Nanobody design against an Activator of Hsp90 ATPase homologue domain

The target is an Activator of Hsp90 ATPase homologue 1/2-like C-terminal domain-containing protein, possibly just one domain of it.

Target sequence: MPVTNVTHDIDTRTIVINAEFEAPIQRIWQIYADPRQLEKVWGPPSCPATFVDHNFKPGGRANYYMTGPDGERYAGWWEIIAIYEPNSLEFIDGFSDDKLNPVDNMPTSRNVYTFVEKDGRTLATYVSTFETAEALQQVLDMGVIEGASSAINQIDELVRS

Starting nanobody: EVQLVESGGGLVQPGGSLRLSCAASGRTDSIYAMGWFRQAPGKGRELVASISLRSGSTYYPDSVEGRFTISRDNAKRMVYLQMNSLRAEDTAVYYCAAGHYFGLNMVYPYWGQGTQVTVSS

In silico complex, binder last:
Amino acid sequence: MPVTNVTHDIDTRTIVINAEFEAPIQRIWQIYADPRQLEKVWGPPSCPATFVDHNFKPGGRANYYMTGPDGERYAGWWEIIAIYEPNSLEFIDGFSDDKLNPVDNMPTSRNVYTFVEKDGRTLATYVSTFETAEALQQVLDMGVIEGASSAINQIDELVRS
Amino acid sequence: EVQLVESGGGLVQPGGSLRLSCAASGRTDSIYAMGWFRQAPGKGRELVASISLRSGSTYYPDSVEGRFTISRDNAKRMVYLQMNSLRAEDTAVYYCAAGHYFGLNMVYPYWGQGTQVTVSS
Repeated sequence: MPVTNVTHDIDTRTIVINAEFEAPIQRIWQIYADPRQLEKVWGPPSCPATFVDHNFKPGGRANYYMTGPDGERYAGWWEIIAIYEPNSLEFIDGFSDDKLNPVDNMPTSRNVYTFVEKDGRTLATYVSTFETAEALQQVLDMGVIEGASSAINQIDELVRS
Repeated sequence: EVQLVESGGGLVQPGGSLRLSCAASGRTDSIYAMGWFRQAPGKGRELVASISLRSGSTYYPDSVEGRFTISRDNAKRMVYLQMNSLRAEDTAVYYCAAGHYFGLNMVYPYWGQGTQVTVSS
């Protein structure tokens, strides 16, 4: 299994996931840098993701939606804070309405994804920080750790093919 | 692998009340939340209530807050929507949905067939 450790801390409002991929760092980086690859992992098979915008630079934005089996859309956005290719990506992720406008009554998270290459493999650390302890508890109650682990498993499947 | 069956829809006068029920069956170990959506003719599906199956925490949009209450009975695998002070604009097909987080977003892969609620005098 690619995930090696999962922790969360209510006091710091964080979730930390560590993973190891049997792939070089540039291959892992391209998952996030190429929206056509990101789409393959950002949604479950039952609700595939589509990235409408993916301006992959500091200050850039992404807009995406996942499409449910009856055509229902679950939309979100990124605000990209920093990119240090191929070692780190920092962005804010939040929810959008069906017109891709951000909504203000749903939690946002600040996310720092870091990657280090070791012997042809990639060590990844995914840190998500939430605005409040209540927001973190809400997403924990909705299975965010299990969902994030499943998304990491999809990355592993993609890079092994 | 998860089946959802709604019941309890019908015709009701403005100001009236109605209680919807949703029975879940199948492989429910993969769901973390259930919710009620509604769809009026020519409109998209709108979330009107959701509940965490782990904690019982609830969410309501402004349009129904104070009037609708979602609740659960985990032992019976049931989720309910109590709708009070109904208005003509609440007329819609109401769908039960079940889902979970994936990545940093919430998705609902499982849906019932819907139950009609009509509010008219």

The target's site combines helix residues such as Met142 and Glu146, strand residues such as Met66 and Tyr74, and loop residues such as Trp42 and Pro44. Numbering runs sequentially along each chain, not by an antibody scheme, and CDR1 to CDR3 are the nanobody's binding loops. All structures and binding outcomes here come from computation, and none from measurement. Each trial alters the nanobody and is compared with the running best, initially the starting design.

Trial 1. Problem: What happens when CDR3 Met106 changes to Phe? Solution: The variant is predicted to bind better and becomes the running best. Met106 only grazes target Tyr74, Phe95 and Met142, whereas Phe106 packs against Met142. A broad, rigid ring probably suits that nonpolar side chain better than a flexible one does.

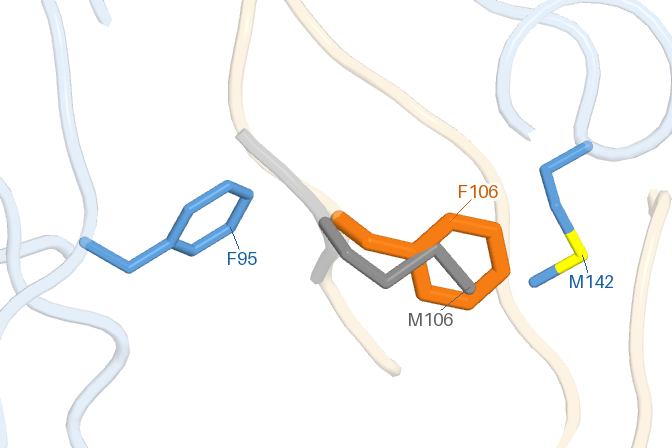
Met106 to Phe near target Phe95 and Met142, with the old side chain gray, the new one orange and target residues blue. Only one of the repeated predictions is pictured each time, with dashes for its possible hydrogen bonds; the text counts only contacts that most of the models share.

Trial 2. Problem: How does Tyr101 to Phe, in CDR3, fare? Solution: The substitution is predicted to be harmless, with no clear gain, so the running best stands. Both rings lie against target Val139, Met142, Gly143 and Val144, suggesting that the hydroxyl adds little.

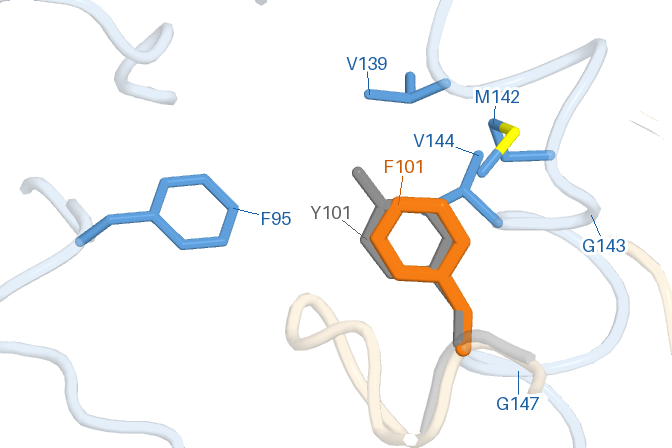
Tyr101 to Phe beside target Val139, Met142, Gly143 and Val144.

Trial 3. Problem: What follows from Val107 to Asp in CDR3? Solution: Computed binding goes down sharply, and Val stays. Val107 rests on target Cys47, Met66 and Tyr74, but the variant cannot be placed reliably. Burying a charge on this largely nonpolar patch is probably costly.

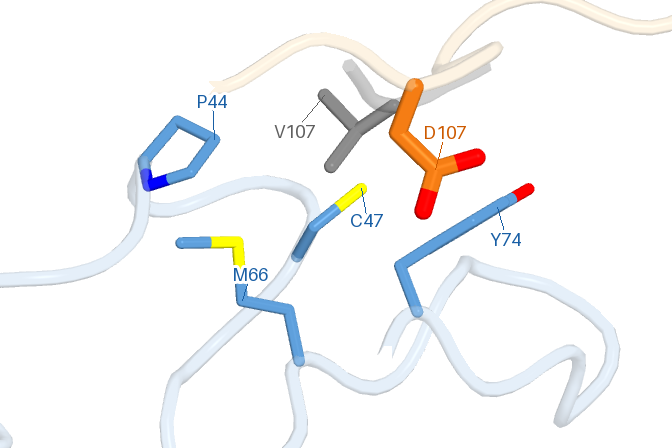
Val107 to Asp, overlaid on the earlier design's pose, near target Pro44, Cys47, Met66 and Tyr74.

Trial 4. Problem: What do Tyr101 to Lys and Phe106 to Asn do together in CDR3? Solution: The pair is predicted to be very harmful and is dropped. Lys101 still reaches target Val139, Met142 and Val144, but Asn106 merely brushes Met142. The nanobody shifts: its Phe102 leaves target Ser150 and Gln154, and its Gly103 loses a backbone hydrogen bond to target Gly147. Replacing both rings with polar groups may unseat the loop, though their separate effects are unresolved.

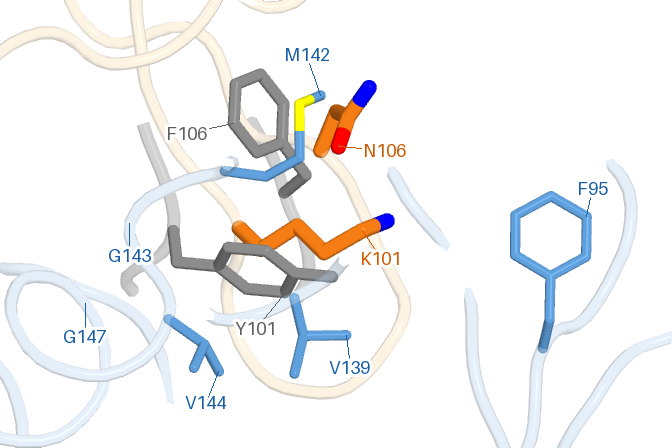
Tyr101 to Lys and Phe106 to Asn near target Phe95, Val139, Met142 and Val144.

Trial 5. Problem: How does CDR1 Tyr32 to Arg perform alongside CDR3 Gly103 to Tyr? Solution: The variant is predicted to bind far worse and is discarded. In the running best, Tyr32 lies against target Met142, Gly143 and Glu146, hydrogen bonding to the last, while Gly103 bonds backbone to backbone with target Gly147. No dependable arrangement emerges for the variant. A ring at 103 may crowd that close approach, but Arg32 could also be responsible.

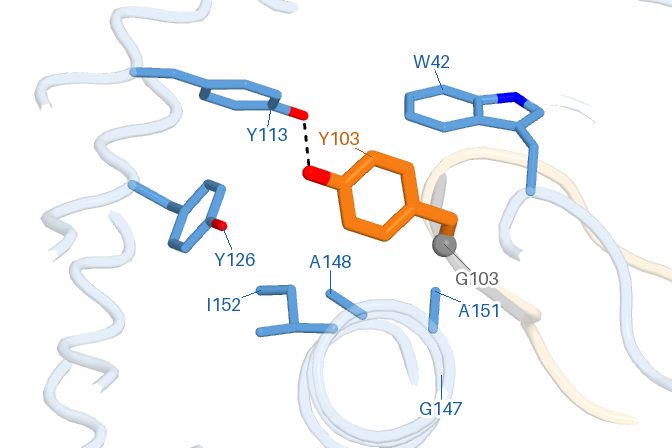
Gly103 to Tyr among target Trp42, Tyr113, Gly147, Ala148 and Ala151.

Trial 6. Problem: What is the effect of CDR3 Tyr101 to Asn? Solution: Computed binding goes down steeply, so Tyr is retained. Asn101 touches target Met142, Gly143 and Val144 but no longer reaches Val139. Since Phe is tolerated, this position seems to need a large nonpolar surface, which a short amide lacks.

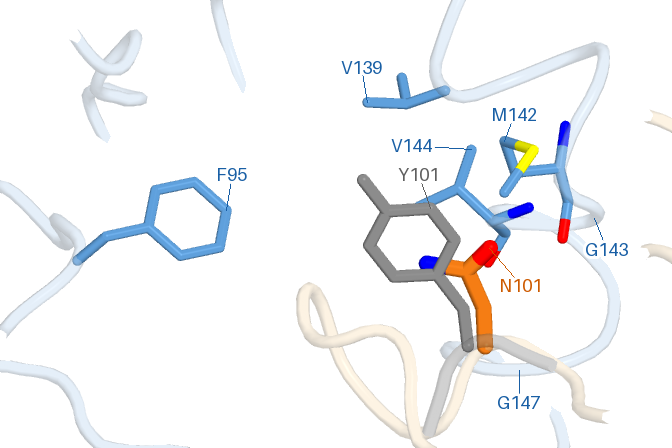
Tyr101 to Asn beside target Val139, Met142, Gly143 and Val144.

Trial 7. Problem: What comes of Tyr101 to Gly with Phe102 to Met in CDR3? Solution: The combination is predicted to be severely harmful and is not kept. Tyr101 covers the target patch around Met142, and Phe102 meets target Trp42, Gly43, Pro44, Ser150, Ala151 and Gln154. The variant's placement is too uncertain to assign contacts. Lost aromatic packing is a likely cause, but Met102 cannot be judged separately.

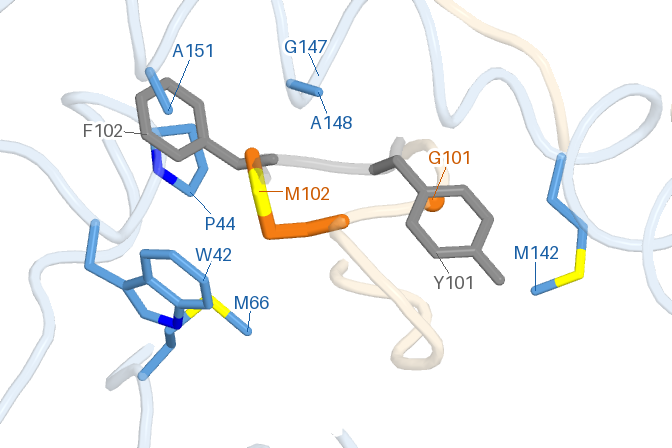
Tyr101 to Gly and Phe102 to Met near target Trp42, Pro44, Met142 and Ala151.

Trial 8. Problem: How do CDR2 Leu53 to Thr and CDR3 Val107 to Ile fare together? Solution: The pair is predicted to be helpful, and both join Phe106 in the running best. Ile107 keeps valine's contacts with target Cys47, Met66 and Tyr74 and adds Pro44, although nanobody Ala33 leaves target Met142. Neither Leu53 nor Thr53 touches the target consistently. Fuller packing at 107 is plausible, but neither substitution is tested alone.

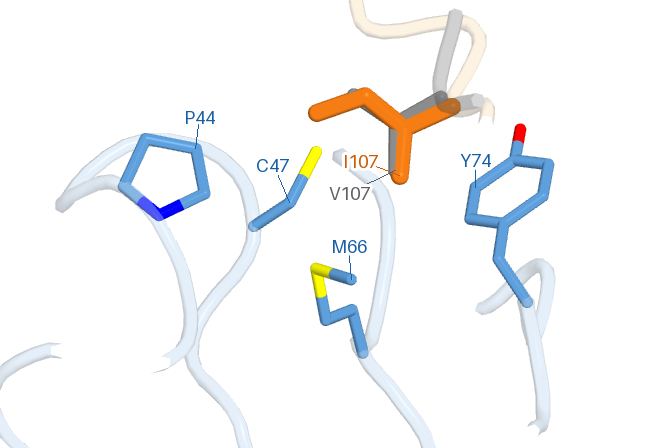
Val107 to Ile beside target Pro44, Cys47, Met66 and Tyr74.

Trial 9. Problem: What does Asn105 to Asp do in CDR3? Solution: Computed binding holds about level, and Asn stays. Asn105 contacts target Met66 and Phe95 and hydrogen bonds to the Ala75 backbone. Asp105 keeps Met66 and bonds to target Trp42 and Tyr64 instead, but sits near the target's negative Asp93. The new bonds may offset the lost contacts and charge repulsion.

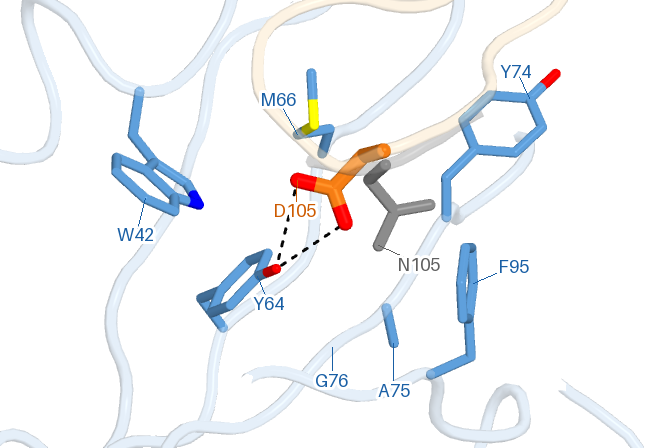
Asn105 to Asp near target Trp42, Tyr64, Met66, Ala75 and Phe95.

Trial 10. Problem: What results from CDR1 Tyr32 to Pro with CDR3 Tyr108 to Phe? Solution: The variant is predicted to bind worse and is set aside. Pro32 retains target Met142 and Gly143 but loses the packing and hydrogen bond with Glu146, even as nanobody Arg54 gains a salt bridge there. Phe108 preserves tyrosine's packing and backbone hydrogen bond with target Tyr74. Position 32 therefore seems the likelier cause, though it is not isolated.

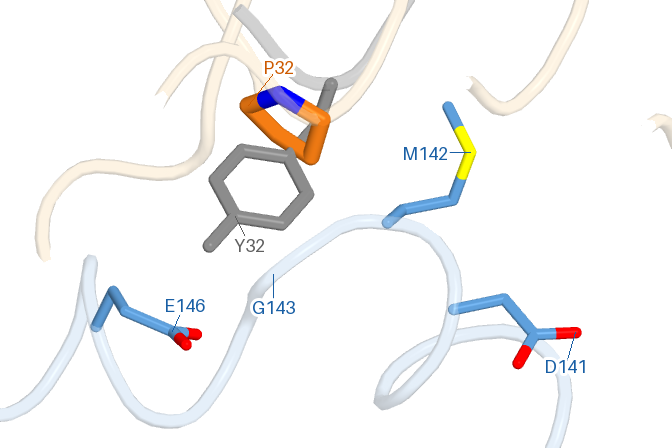
Tyr32 to Pro beside target Asp141, Met142, Gly143 and Glu146.

Trial 11. Problem: How does Tyr101 to Phe fare with Gly103 to Asn in CDR3? Solution: Computed binding goes down, and neither is adopted. Phe101 keeps most of tyrosine's contacts but loses target Phe95. Asn103 hydrogen bonds to the backbone of target Val41 and Trp42, replacing glycine's backbone bonds with Gly147 and Ala148. Because Phe101 alone is predicted to be harmless in an earlier design, suspicion falls on the added side chain at 103.

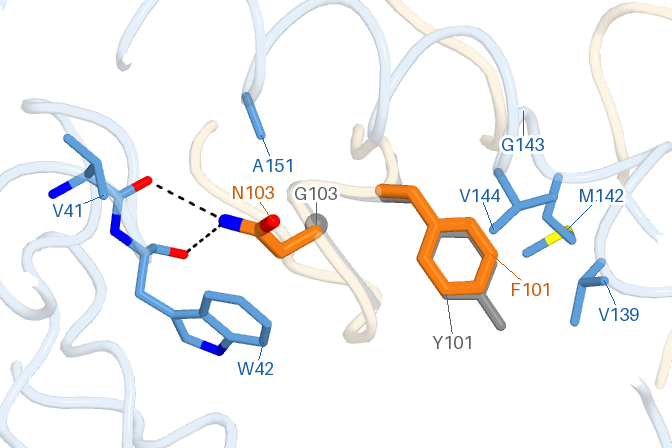
Tyr101 to Phe and Gly103 to Asn near target Val41, Trp42, Met142 and Ala151.

Trial 12. Problem: What happens with Ser52 to Gly and Ser55 to Arg in CDR2? Solution: The pair is predicted to be harmless but no improvement, so both serines remain. Ser52 only skims target Asp141 and Met142, and Gly52 makes no lasting contact. Arg55 adds a salt bridge to serine's packing on target Asp141. That bridge may bring little because water competes for charged groups.

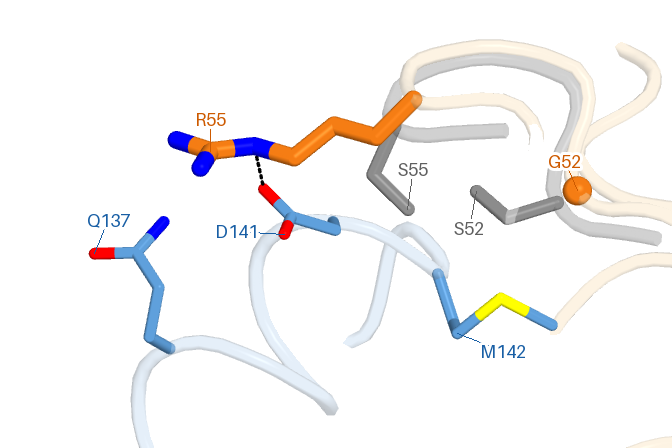
Ser52 to Gly and Ser55 to Arg near target Gln137, Asp141 and Met142.

Trial 13. Problem: What is the result of CDR3 Phe106 to Ala? Solution: The variant is predicted to bind much worse, so Phe stays. Ala106 loses target Met142 and only grazes Tyr74 and Phe95, while nanobody Gly103 loses its bond to target Ala148. New hydrogen bonds from CDR2 to target Asp141 apparently cannot compensate. As in trial 1, a ring seems to fill this space best.

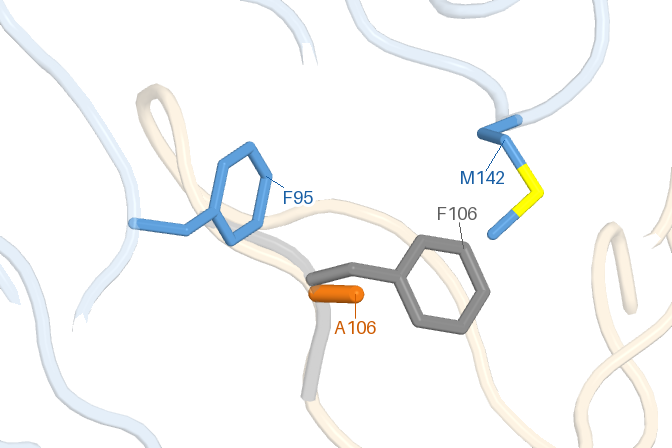
Phe106 to Ala near target Phe95 and Met142.

Trial 14. Problem: What do Leu104 to Tyr and Tyr108 to Phe do in CDR3? Solution: Computed binding is essentially unchanged, and the running best stands. Leu104 contacts target Trp42 and Asp93, whereas Tyr104 reaches Ser128, Phe130, Val144 and Ala148, hydrogen bonding to Ser128. Phe108 keeps the backbone bond to target Tyr74 but loses the packing, and nanobody Tyr32 and Tyr101 also shed contacts. Gains and losses may cancel.

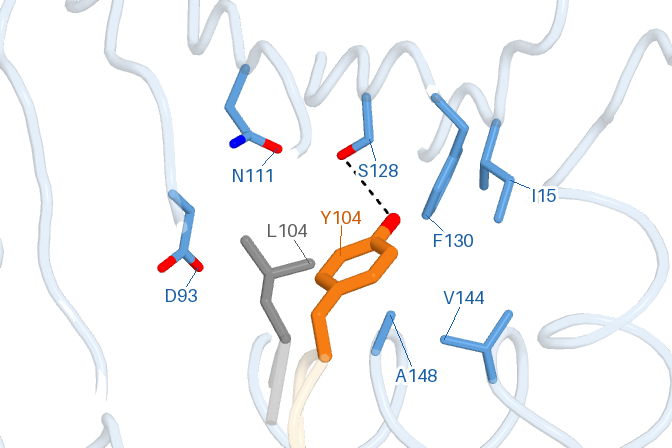
Leu104 to Tyr among target Asp93, Ser128, Phe130, Val144 and Ala148.

Trial 15. Problem: How does CDR3 Tyr108 to Ser perform? Solution: The substitution is predicted to be strongly harmful and is dropped. Ser108 retains the backbone bond to target Tyr74 but not the packing. Nanobody Tyr32 also loses its hydrogen bond to target Glu146, and framework Arg45 its salt bridge to target Asp70. Since the Phe108 variant in trial 14 loses that packing without a net cost, the ring may also help support the loop.

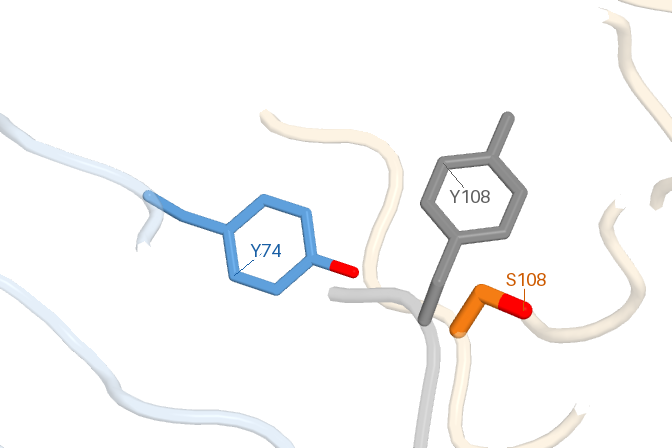
Tyr108 to Ser beside target Tyr74.

The overall best comes from trial 8 and carries Leu53 to Thr, Met106 to Phe and Val107 to Ile. It is predicted to bind far better than the starting nanobody, with moderate confidence in the modelled interface.

Final nanobody: EVQLVESGGGLVQPGGSLRLSCAASGRTDSIYAMGWFRQAPGKGRELVASISTRSGSTYYPDSVEGRFTISRDNAKRMVYLQMNSLRAEDTAVYYCAAGHYFGLNFIYPYWGQGTQVTVSS

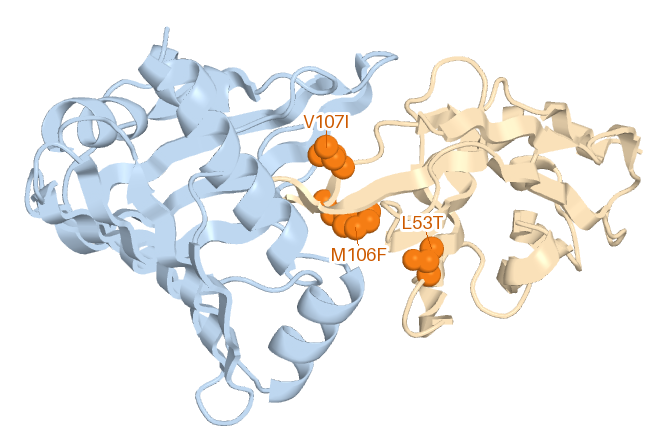
The final complex, with the target pale blue, the nanobody pale orange and side chains that differ from the start as orange spheres.

The predictions favor an interface carried mainly by CDR3. They favor aromatic rings at nanobody positions 101 and 106 against target Met142, a ring at 108 beside target Tyr74, and a branched nonpolar residue at 107 against target Cys47, Met66 and Tyr74. Combined substitutions more tentatively support keeping nanobody Tyr32 by target Glu146, Phe102 by target Trp42 and Pro44, and Gly103 against the target helix backbone. Nanobody positions 52, 55, 104 and 105 appear more permissive, though their alternatives bring no predicted gain. The changes to avoid are small or polar replacements for the rings at 101, 106 and 108, a negative charge at 107 and, probably, added bulk at 103.